Interviewer: How does a small protein grip a site that combines a strand edge, with backbone groups to pair, and a loop rich in proline and nonpolar side chains? The target is the preprotein translocase subunit SecB from Eubacterium callanderi, and the binder is a 69-residue minibinder.

Target sequence: MKMKNISECFKMDYQVFLDDVKYKKNEIHQKESCDITMHCYDYLKSEVIEDEFIQLKFTRELVFEPIKLFELSVTIGANLFLVDEVKSEINLSKIDLAKELSSANSEILGNLVSRASLIISQLTATSFGNAPIITPPTMFRKEL

Starting binder: MTRLERALEEGRIGNYIVLAYRRNPDGTLTLLARDLDDDDEVYVYETPDGRIAYAFRIDENEFTISVEQ

The two are predicted to dock like this:
């Protein structure tokens, strides 16, 4: 039986949680004036925990070049449990949820990405003074 | 009507043609758009202070950001 949307197999009352924040201010020689480019990296991974649920983690990392102003990554997680209706039909260990969600737009991934964007904006506003860094709240794929 | 809602209704923003959109959890829009001149795709979204921001996908998991002004 092929499911139309894998996200519908999971309970909707999952909680989104802050899993990790990595921040390090680097010492900068402010004597040099050069153009600094910020690169953002998005990673999604999933892990089946004790055959009971899938732990999904989204990480957004900010990298500056050529001068590394600071190091920042934020990881947002969710623990996803199958709805009762499909528990006997679906083997969690055969699901690569990160792969499934990366190839299709989903509300679950959207909630993780939006939360990461919010936390990054808060950390950069309070840590560096001037203006928060606003990263995209969603990075959906075009589809029909 | 916000600037992005207008852009969605008009099908364009600046030199970009709007291809698709999604509502963010806070009710704001993110647009997927394409450059008229070179086919580059961009994500268009709004900062809290009303400025338009652009995210340019470089690779599968990498992007850069530009904010107007």
């Amino acid at each position: 039986m092929k499911m139309k949307n894998i996200s519908e197999c999971f309970k909707m009352d999952y909680q989104v949680f802050l899993d990790d924040v990595k921040y390090k201010k680097n010492e900068i020689h402010q004597k040099e004036s050069c153009d600094i480019t910020m690169h953002c990296y998005d990673y999604l991974k999933s892990e089946v925990i004790e055959d009971e649920f899938i732990q999904l983690k989204f990480t957004r990392e900010l990298v500056f070049e050529p001068i590394k102003l600071f190091e920042l990554s934020v990881t947002i997680g969710a623990n996803l449990f199958l709805v009762d209706e499909v528990k006997s039909e679906i083997n969690l260990s055969k699901i690569d949820l990160a792969k499934e969600l990366s190839s299709a737009n989903s509300e679950i991934l959207g909630n993780l990405v939006s939360r990461a964007s919010l936390i990054i904006s808060q950390l950069t506003a309070t840590s560096f003074g001037n203006a928060p860094i606003i990263t995209p709240p969603t990075m959906f794929r075009k589809e029909l | 009507m916000t600037r992005l809602e207008r852009a969605l209704e008009e099908g364009r923003i600046g030199n970009y043609i709007v291809l698709a959109y999604r509502r963010n959890p806070d009710g704001t829009l993110t647009l997927l758009a394409r450059d008229l001149d070179d086919d580059d795709e961009v994500y268009v979204y709004e900062t809290p202070d009303g400025r338009i921001a652009y995210a340019f996908r470089i690779d599968e998991n990498e992007f850069t950001i530009s904010v107007e002004q």

Designer: It has to satisfy hydrogen bonds and fit greasy surfaces at once. All structures and binding effects here come from prediction, not laboratory measurement. Each mutant is compared with the reference, the best design so far.

Interviewer: Do Ala20Ile, Pro25Ala and Leu31Tyr together make the binder stick better?

Designer: No, predicted binding is far worse. In the reference, binder Ala20 rests against target Phe140, Leu31 grazes it, and Pro25, in a loop, meets target Ser114. The mutant cannot be placed reliably. Crowding near Phe140 or a looser loop could be responsible.

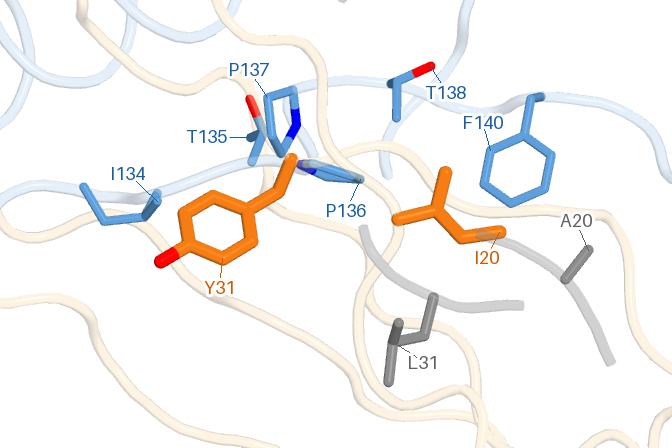
Leu31Tyr and Ala20Ile overlaid on the reference pose near target Ile134 to Thr138 and Phe140, with old side chains gray, new ones orange and target residues blue. The close-ups each come from a single predicted structure, whose polar contacts are dashed; the description keeps to bonds found in a majority of the models.

Interviewer: What is your verdict on Leu32Asp, Tyr43Val and Asn61Leu: help, hindrance or neither?

Designer: A large predicted hindrance. Asp32 gives up leucine's contacts with target Phe140 and Lys142. Val43 still touches Phe140, but loses tyrosine's hydrogen bond to its backbone and the contact with target Met139. Leu61 keeps the backbone pairing with target Asp42. Thinner nonpolar cover around Phe140 is a plausible cause.

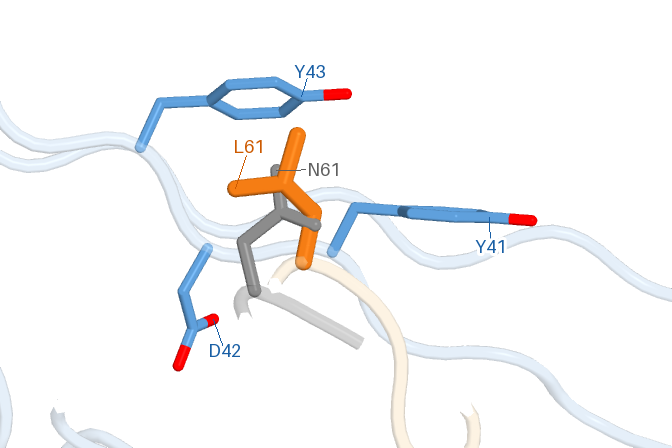
Asn61Leu beside target Tyr41, Asp42 and Tyr43.

Interviewer: What happens to binding with Tyr43Arg alone?

Designer: It is predicted to deteriorate sharply, and no dependable pose emerges. The binder's Tyr43, on its third strand, lies against target Met139 and Phe140. I infer that a charged group suits this greasy patch poorly.

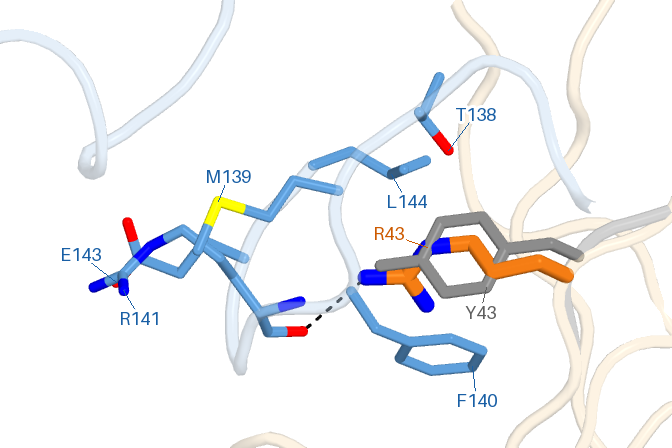
Tyr43Arg near target Thr138, Met139, Phe140 and Arg141.

Interviewer: True or false: the mutant with Asn15Asp, Phe63Leu and Thr64Gly binds about as well as the reference.

Designer: False; it is predicted to bind far worse, with its placement uncertain. Binder Asn15 has no lasting target contact. Phe63, on the fifth strand, pairs its backbone with target Cys40 and reaches Pro136 and Met139, while Thr64 touches target His39. A smaller side chain at 63 and a flexible glycine at 64 may weaken this edge.

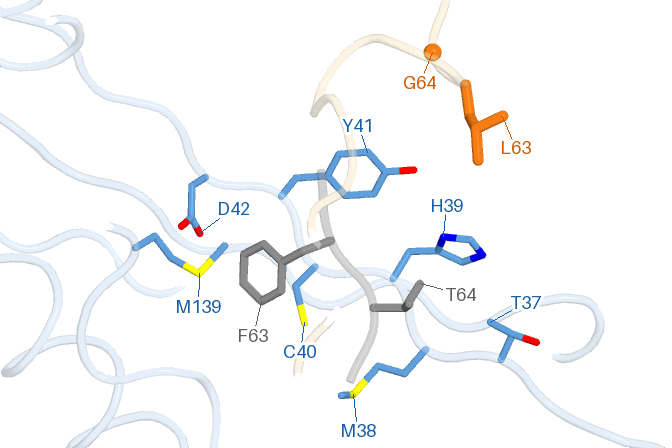
Phe63Leu and Thr64Gly overlaid on the reference pose beside target Thr37 to Asp42 and Met139.

Interviewer: Do Asn24Asp, Glu60Arg and Thr64Ile improve binding?

Designer: No, the prediction is far worse, without a trustworthy pose. In the reference, Asn24 touches target Pro137, Thr64 touches target His39, and Glu60 forms a salt bridge with target Arg141. Reversing that charge could cause repulsion, but the mutations cannot be judged separately.

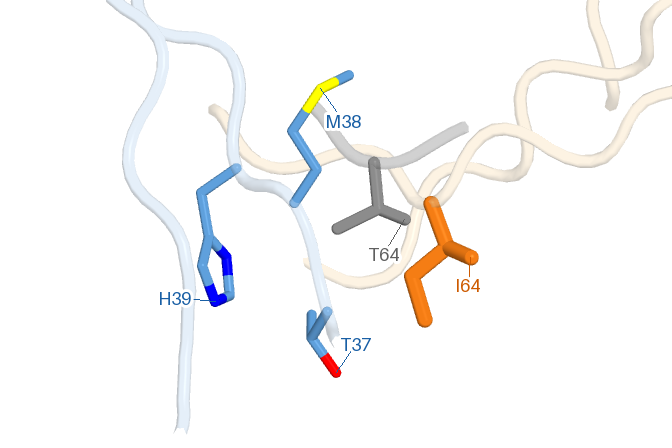
Thr64Ile beside target Thr37, Met38 and His39.

Interviewer: Your verdict on Tyr43Ile, Glu60Asp and Glu62His?

Designer: A predicted help, and this mutant becomes the reference. Ile43 loses the hydrogen bond to target Phe140 but touches Thr138 as well as Met139 and Phe140. Asp60 drops the salt bridge. His62 keeps the hydrogen bonds to target His39 and Tyr41 and now lies against both rings. Binder Arg22 also shifts from target Phe140 and Glu143 to Gly110. Better packing may outweigh the lost polar contacts, though no single mutation can take the credit.

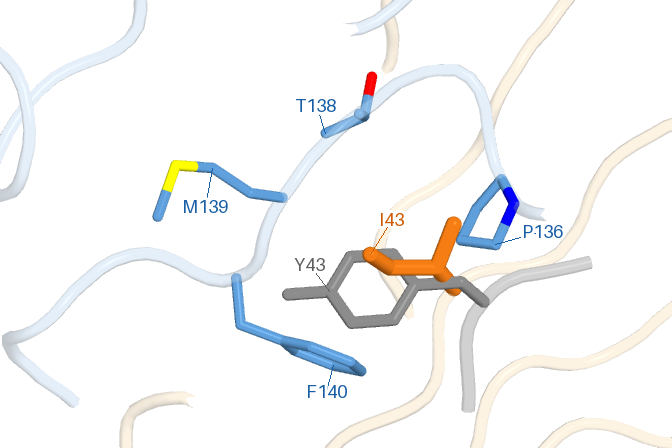
Tyr43Ile among target Pro136, Thr138, Met139 and Phe140.

Interviewer: What happens with Ile43Met?

Designer: Predicted binding improves, so Met43 is carried forward in the new reference. It keeps isoleucine's contacts with target Thr138, Met139 and Phe140, and adds Pro136. A longer, unbranched nonpolar chain probably follows the contour of this loop more closely.

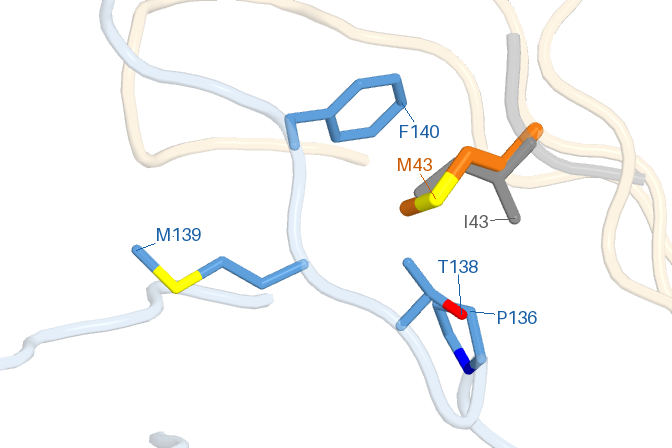
Ile43Met among target Pro136, Thr138, Met139 and Phe140.

Interviewer: True or false: Asn24Lys leaves binding about equal.

Designer: False; predicted binding is worse. On the binder's first strand, Lys24 gains a hydrogen bond to target Ser114 but leaves Pro137, and neighbouring Pro25 loses its own contact with Ser114. The new bond apparently does not repay the lost fit.

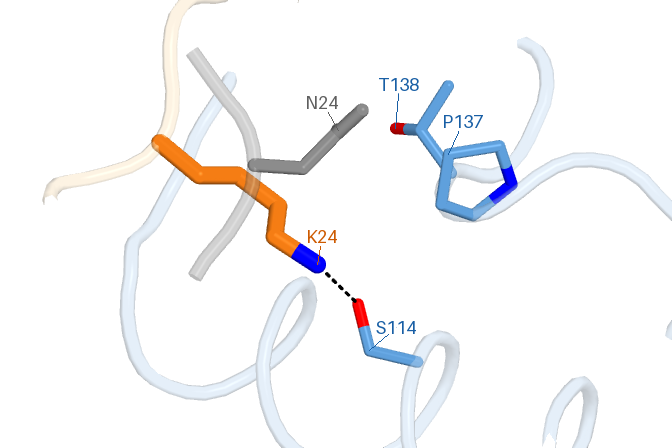
Asn24Lys near target Ser114, Pro137 and Thr138.

Interviewer: Does Asn24His make the binder stick better?

Designer: No, it is predicted to bind far worse. Histidine keeps the contact with target Pro137, yet binder Pro25 again leaves target Ser114, and binder Ala55 leaves target Phe140. Both larger replacements seem to disturb how the adjoining loop sits.

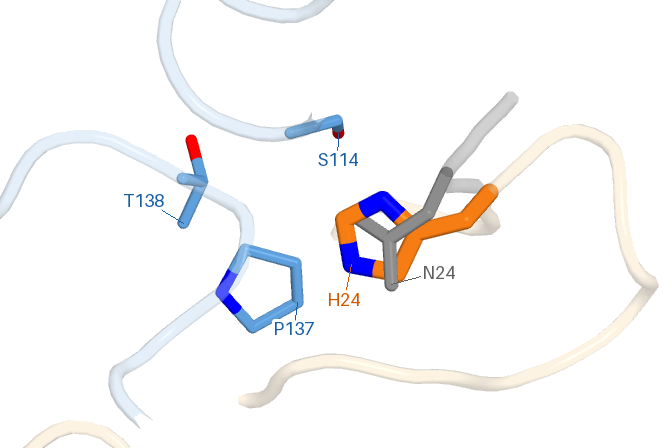
Asn24His near target Ser114, Pro137 and Thr138.

Interviewer: Help, hindrance or neither: Met43Leu, His62Phe and Phe63Pro?

Designer: A severe predicted hindrance, leaving no credible pose. Met43 fits the target loop, His62 bonds to target His39 and Tyr41, and Phe63 pairs with target Cys40. Proline lacks a backbone amide hydrogen and fits strands badly, so it is a suspect, though the others may contribute.

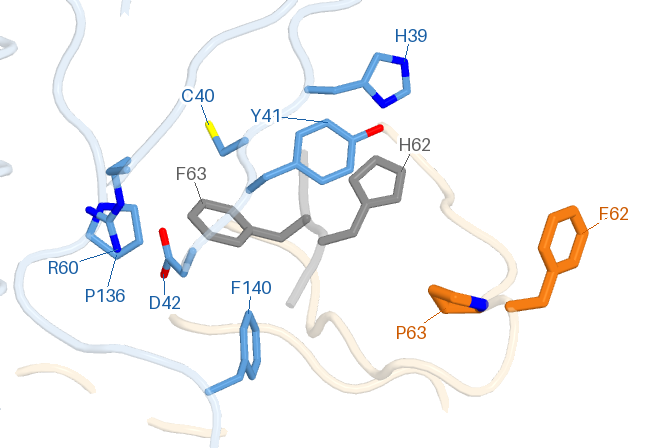
Phe63Pro and His62Phe overlaid on the reference pose near target His39 to Asp42, Pro136 and Phe140.

Interviewer: What happens with Asn24Trp, Tyr45Glu and Pro48Phe?

Designer: Predicted binding falls steeply, and the complex is uncertain. Binder Tyr45, on the third strand, lies along target Ile134 to Pro137 and hydrogen-bonds to the Ile134 backbone. Asn24 touches Pro137, and Pro48 touches Ile134. Added charge and bulk could both upset this surface.

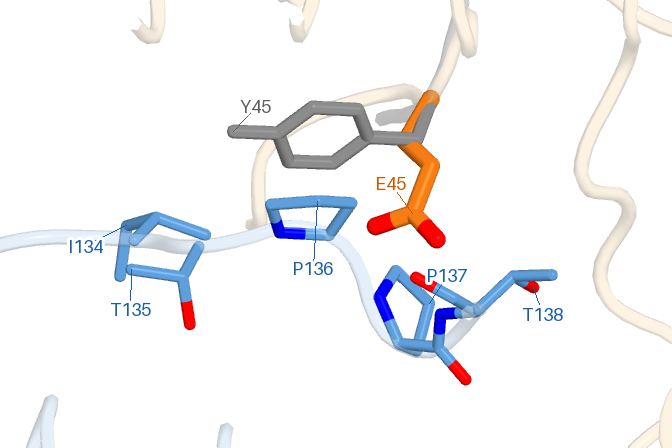
Tyr45Glu overlaid on the reference pose beside target Ile134 to Thr138.

Interviewer: True or false: the Tyr45Val mutant and the reference bind about equally.

Designer: False; the mutant is predicted to be far worse, with no reliable placement. Valine is nonpolar and suits a strand, but it probably cannot span target Ile134 to Pro137, and it has no hydroxyl to offer the backbone.

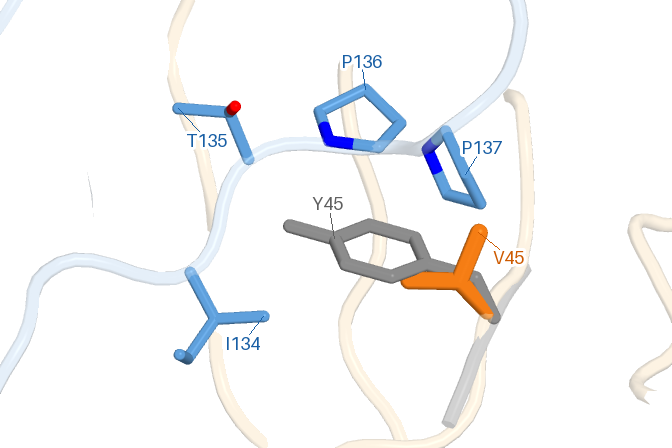
Tyr45Val overlaid on the reference pose beside target Ile134 to Pro137.

Interviewer: Does His62Phe on its own improve binding?

Designer: No, predicted binding is far worse. Phenylalanine stays against target Tyr41 but loses the hydrogen bonds to His39 and Tyr41, along with the packing against His39. Binder Thr64 also leaves His39, bonding to the target's Met38 backbone. Losing hold of His39 may be the main cost.

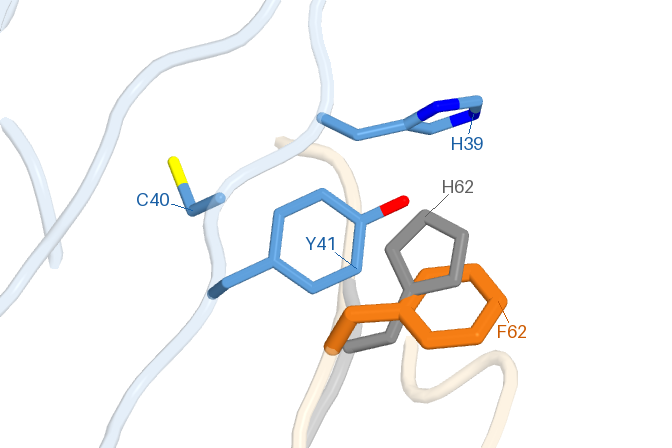
His62Phe beside target His39, Cys40 and Tyr41.

Interviewer: Your verdict on Arg22Tyr, Glu41Arg and Ile65Ala?

Designer: A large hindrance in the prediction, which settles on no firm pose. Binder Arg22 meets Gly110 on a target helix, Glu41 only brushes target Phe140, and Ile65 rests on target Met38. Alanine would probably cover Met38 less well, but the blame cannot be assigned.

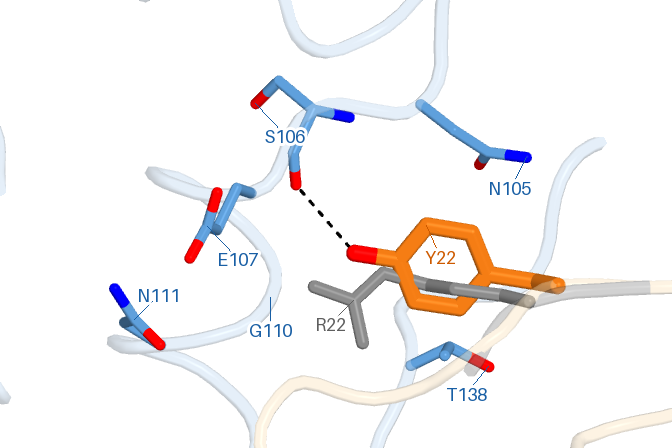
Arg22Tyr near target Ser106, Glu107, Gly110 and Asn111.

Interviewer: What happens with Tyr45Ala, Asp60Ala and Asn61Asp?

Designer: Binding is expected to deteriorate greatly, and the pose is doubtful. Binder Asp60 hardly meets the target, while Asn61 hydrogen-bonds to the backbone of target Asp42, where another acid could be repelled. Removing the Tyr45 ring might be enough by itself, given the valine result.

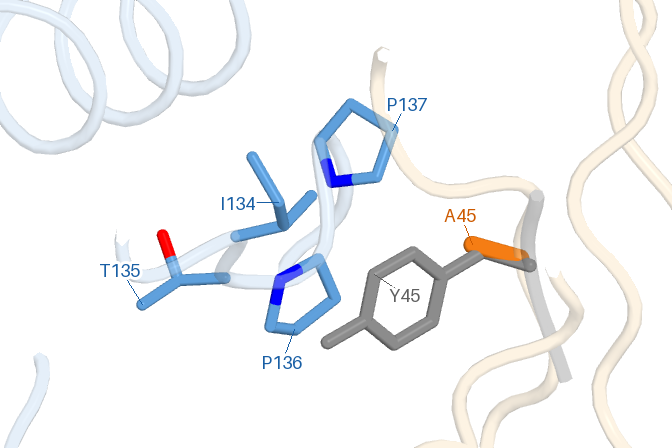
Tyr45Ala overlaid on the reference pose beside target Ile134 to Pro137.

Interviewer: True or false: Tyr45Ile leaves binding about equal.

Designer: False; predicted binding is far worse, again without a convincing pose. Somewhat more nonpolar bulk than valine does not help. The target's Ile134 to Pro137 stretch seems to need tyrosine's flat ring, its hydroxyl, or both.

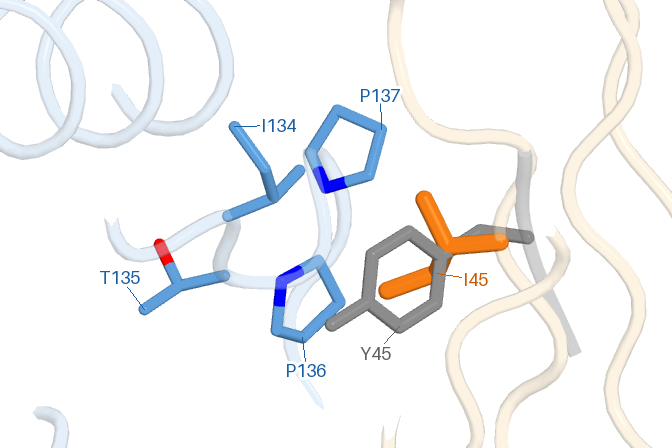
Tyr45Ile overlaid on the reference pose beside target Ile134 to Pro137.

Interviewer: Does His62Trp make the binder stick better?

Designer: No, predicted binding stays roughly where it was, and the reference keeps histidine. Tryptophan loses the hydrogen bonds too, but unlike phenylalanine it stays against target His39, while also covering Cys40, Tyr41 and Val63. That broader contact may compensate, so those bonds do not look indispensable.

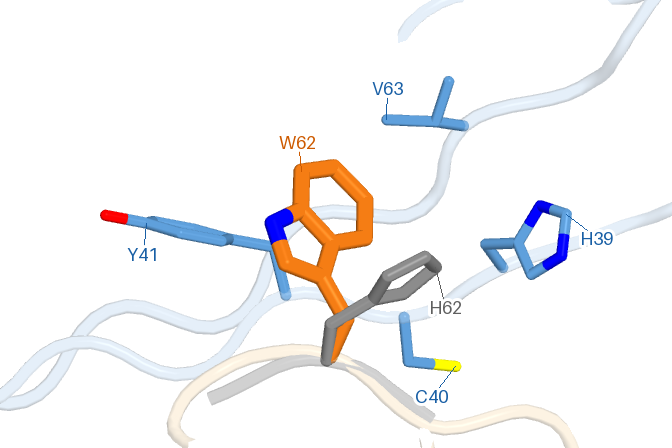
His62Trp beside target His39, Cys40, Tyr41 and Val63.

Interviewer: Help, hindrance or neither: Asp60Ser?

Designer: Neither, in the prediction, so Asp60 stays. This binder loop residue only skims target Phe140 and Lys142, and serine skims Phe140 alone. Its charge appears to matter little.

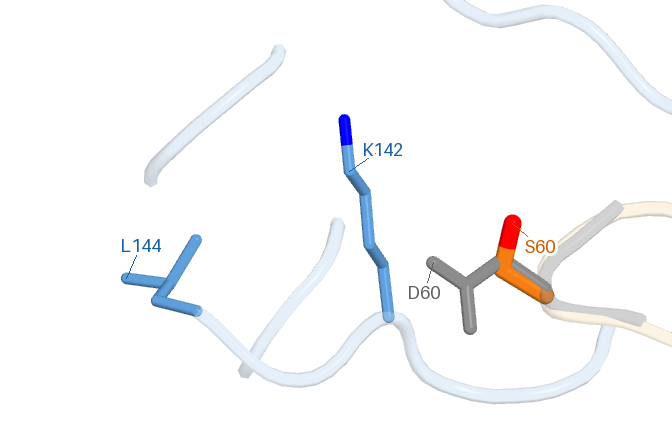
Asp60Ser near target Lys142 and Leu144.

Interviewer: What happens with Arg22Val?

Designer: Predicted binding deteriorates sharply, and the binder cannot be positioned with confidence. Arginine's modest contact with target Gly110 does not explain so large a loss. Its reach, or its charge near target Glu107, could matter, but that is conjecture.

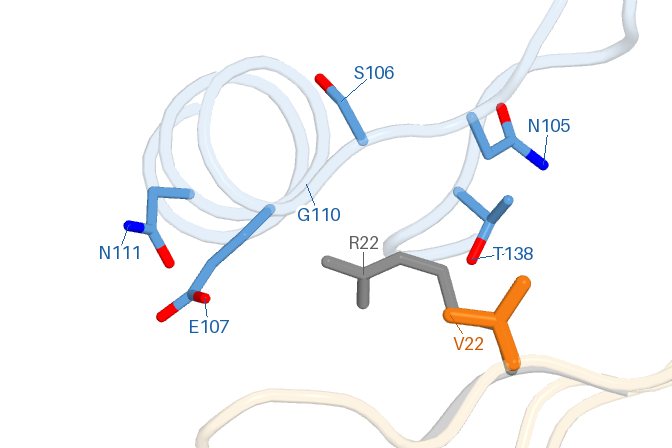
Arg22Val overlaid on the reference pose near target Ser106, Glu107, Gly110 and Asn111.

Interviewer: Which design comes out best overall?

Designer: The one carrying Tyr43Met, Glu60Asp and Glu62His relative to the start. It is predicted to bind far better than the starting binder, with a confidently modelled interface.

Its sequence is: MTRLERALEEGRIGNYIVLAYRRNPDGTLTLLARDLDDDDEVMVYETPDGRIAYAFRIDDNHFTISVEQ

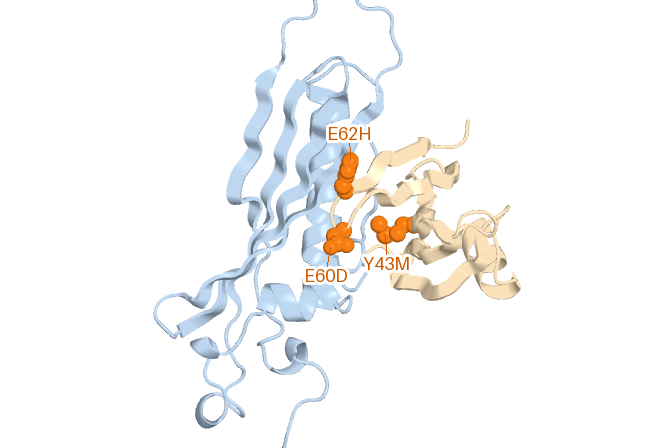
The whole final complex, with the target pale blue, the binder pale orange and side chains that differ from the start shown as orange spheres.

Interviewer: So what does this target want from a binder?

Designer: The predictions favor a binder that grips both the loop and the strand edge. Against the target's Ile134 to Phe140 loop, they favor tyrosine at binder position 45 and a flexible nonpolar chain at 43, with methionine the best tried. Leu32 and Phe63 also cover target Phe140, though neither is changed alone.

Along the strand, they favor intact backbone pairing from binder positions 61 and 63 to target Asp42 and Cys40. Position 62 needs a side chain that engages both target His39 and Tyr41, as histidine and tryptophan do. Near the target helix, they favor keeping binder Arg22 and the compact Asn24, while position 60 accepts either aspartate or serine.

They argue against arginine at binder position 43, aliphatic replacements at 45, lysine or histidine at 24, phenylalanine at 62 and valine at 22. Proline within the pairing strand is probably best avoided too.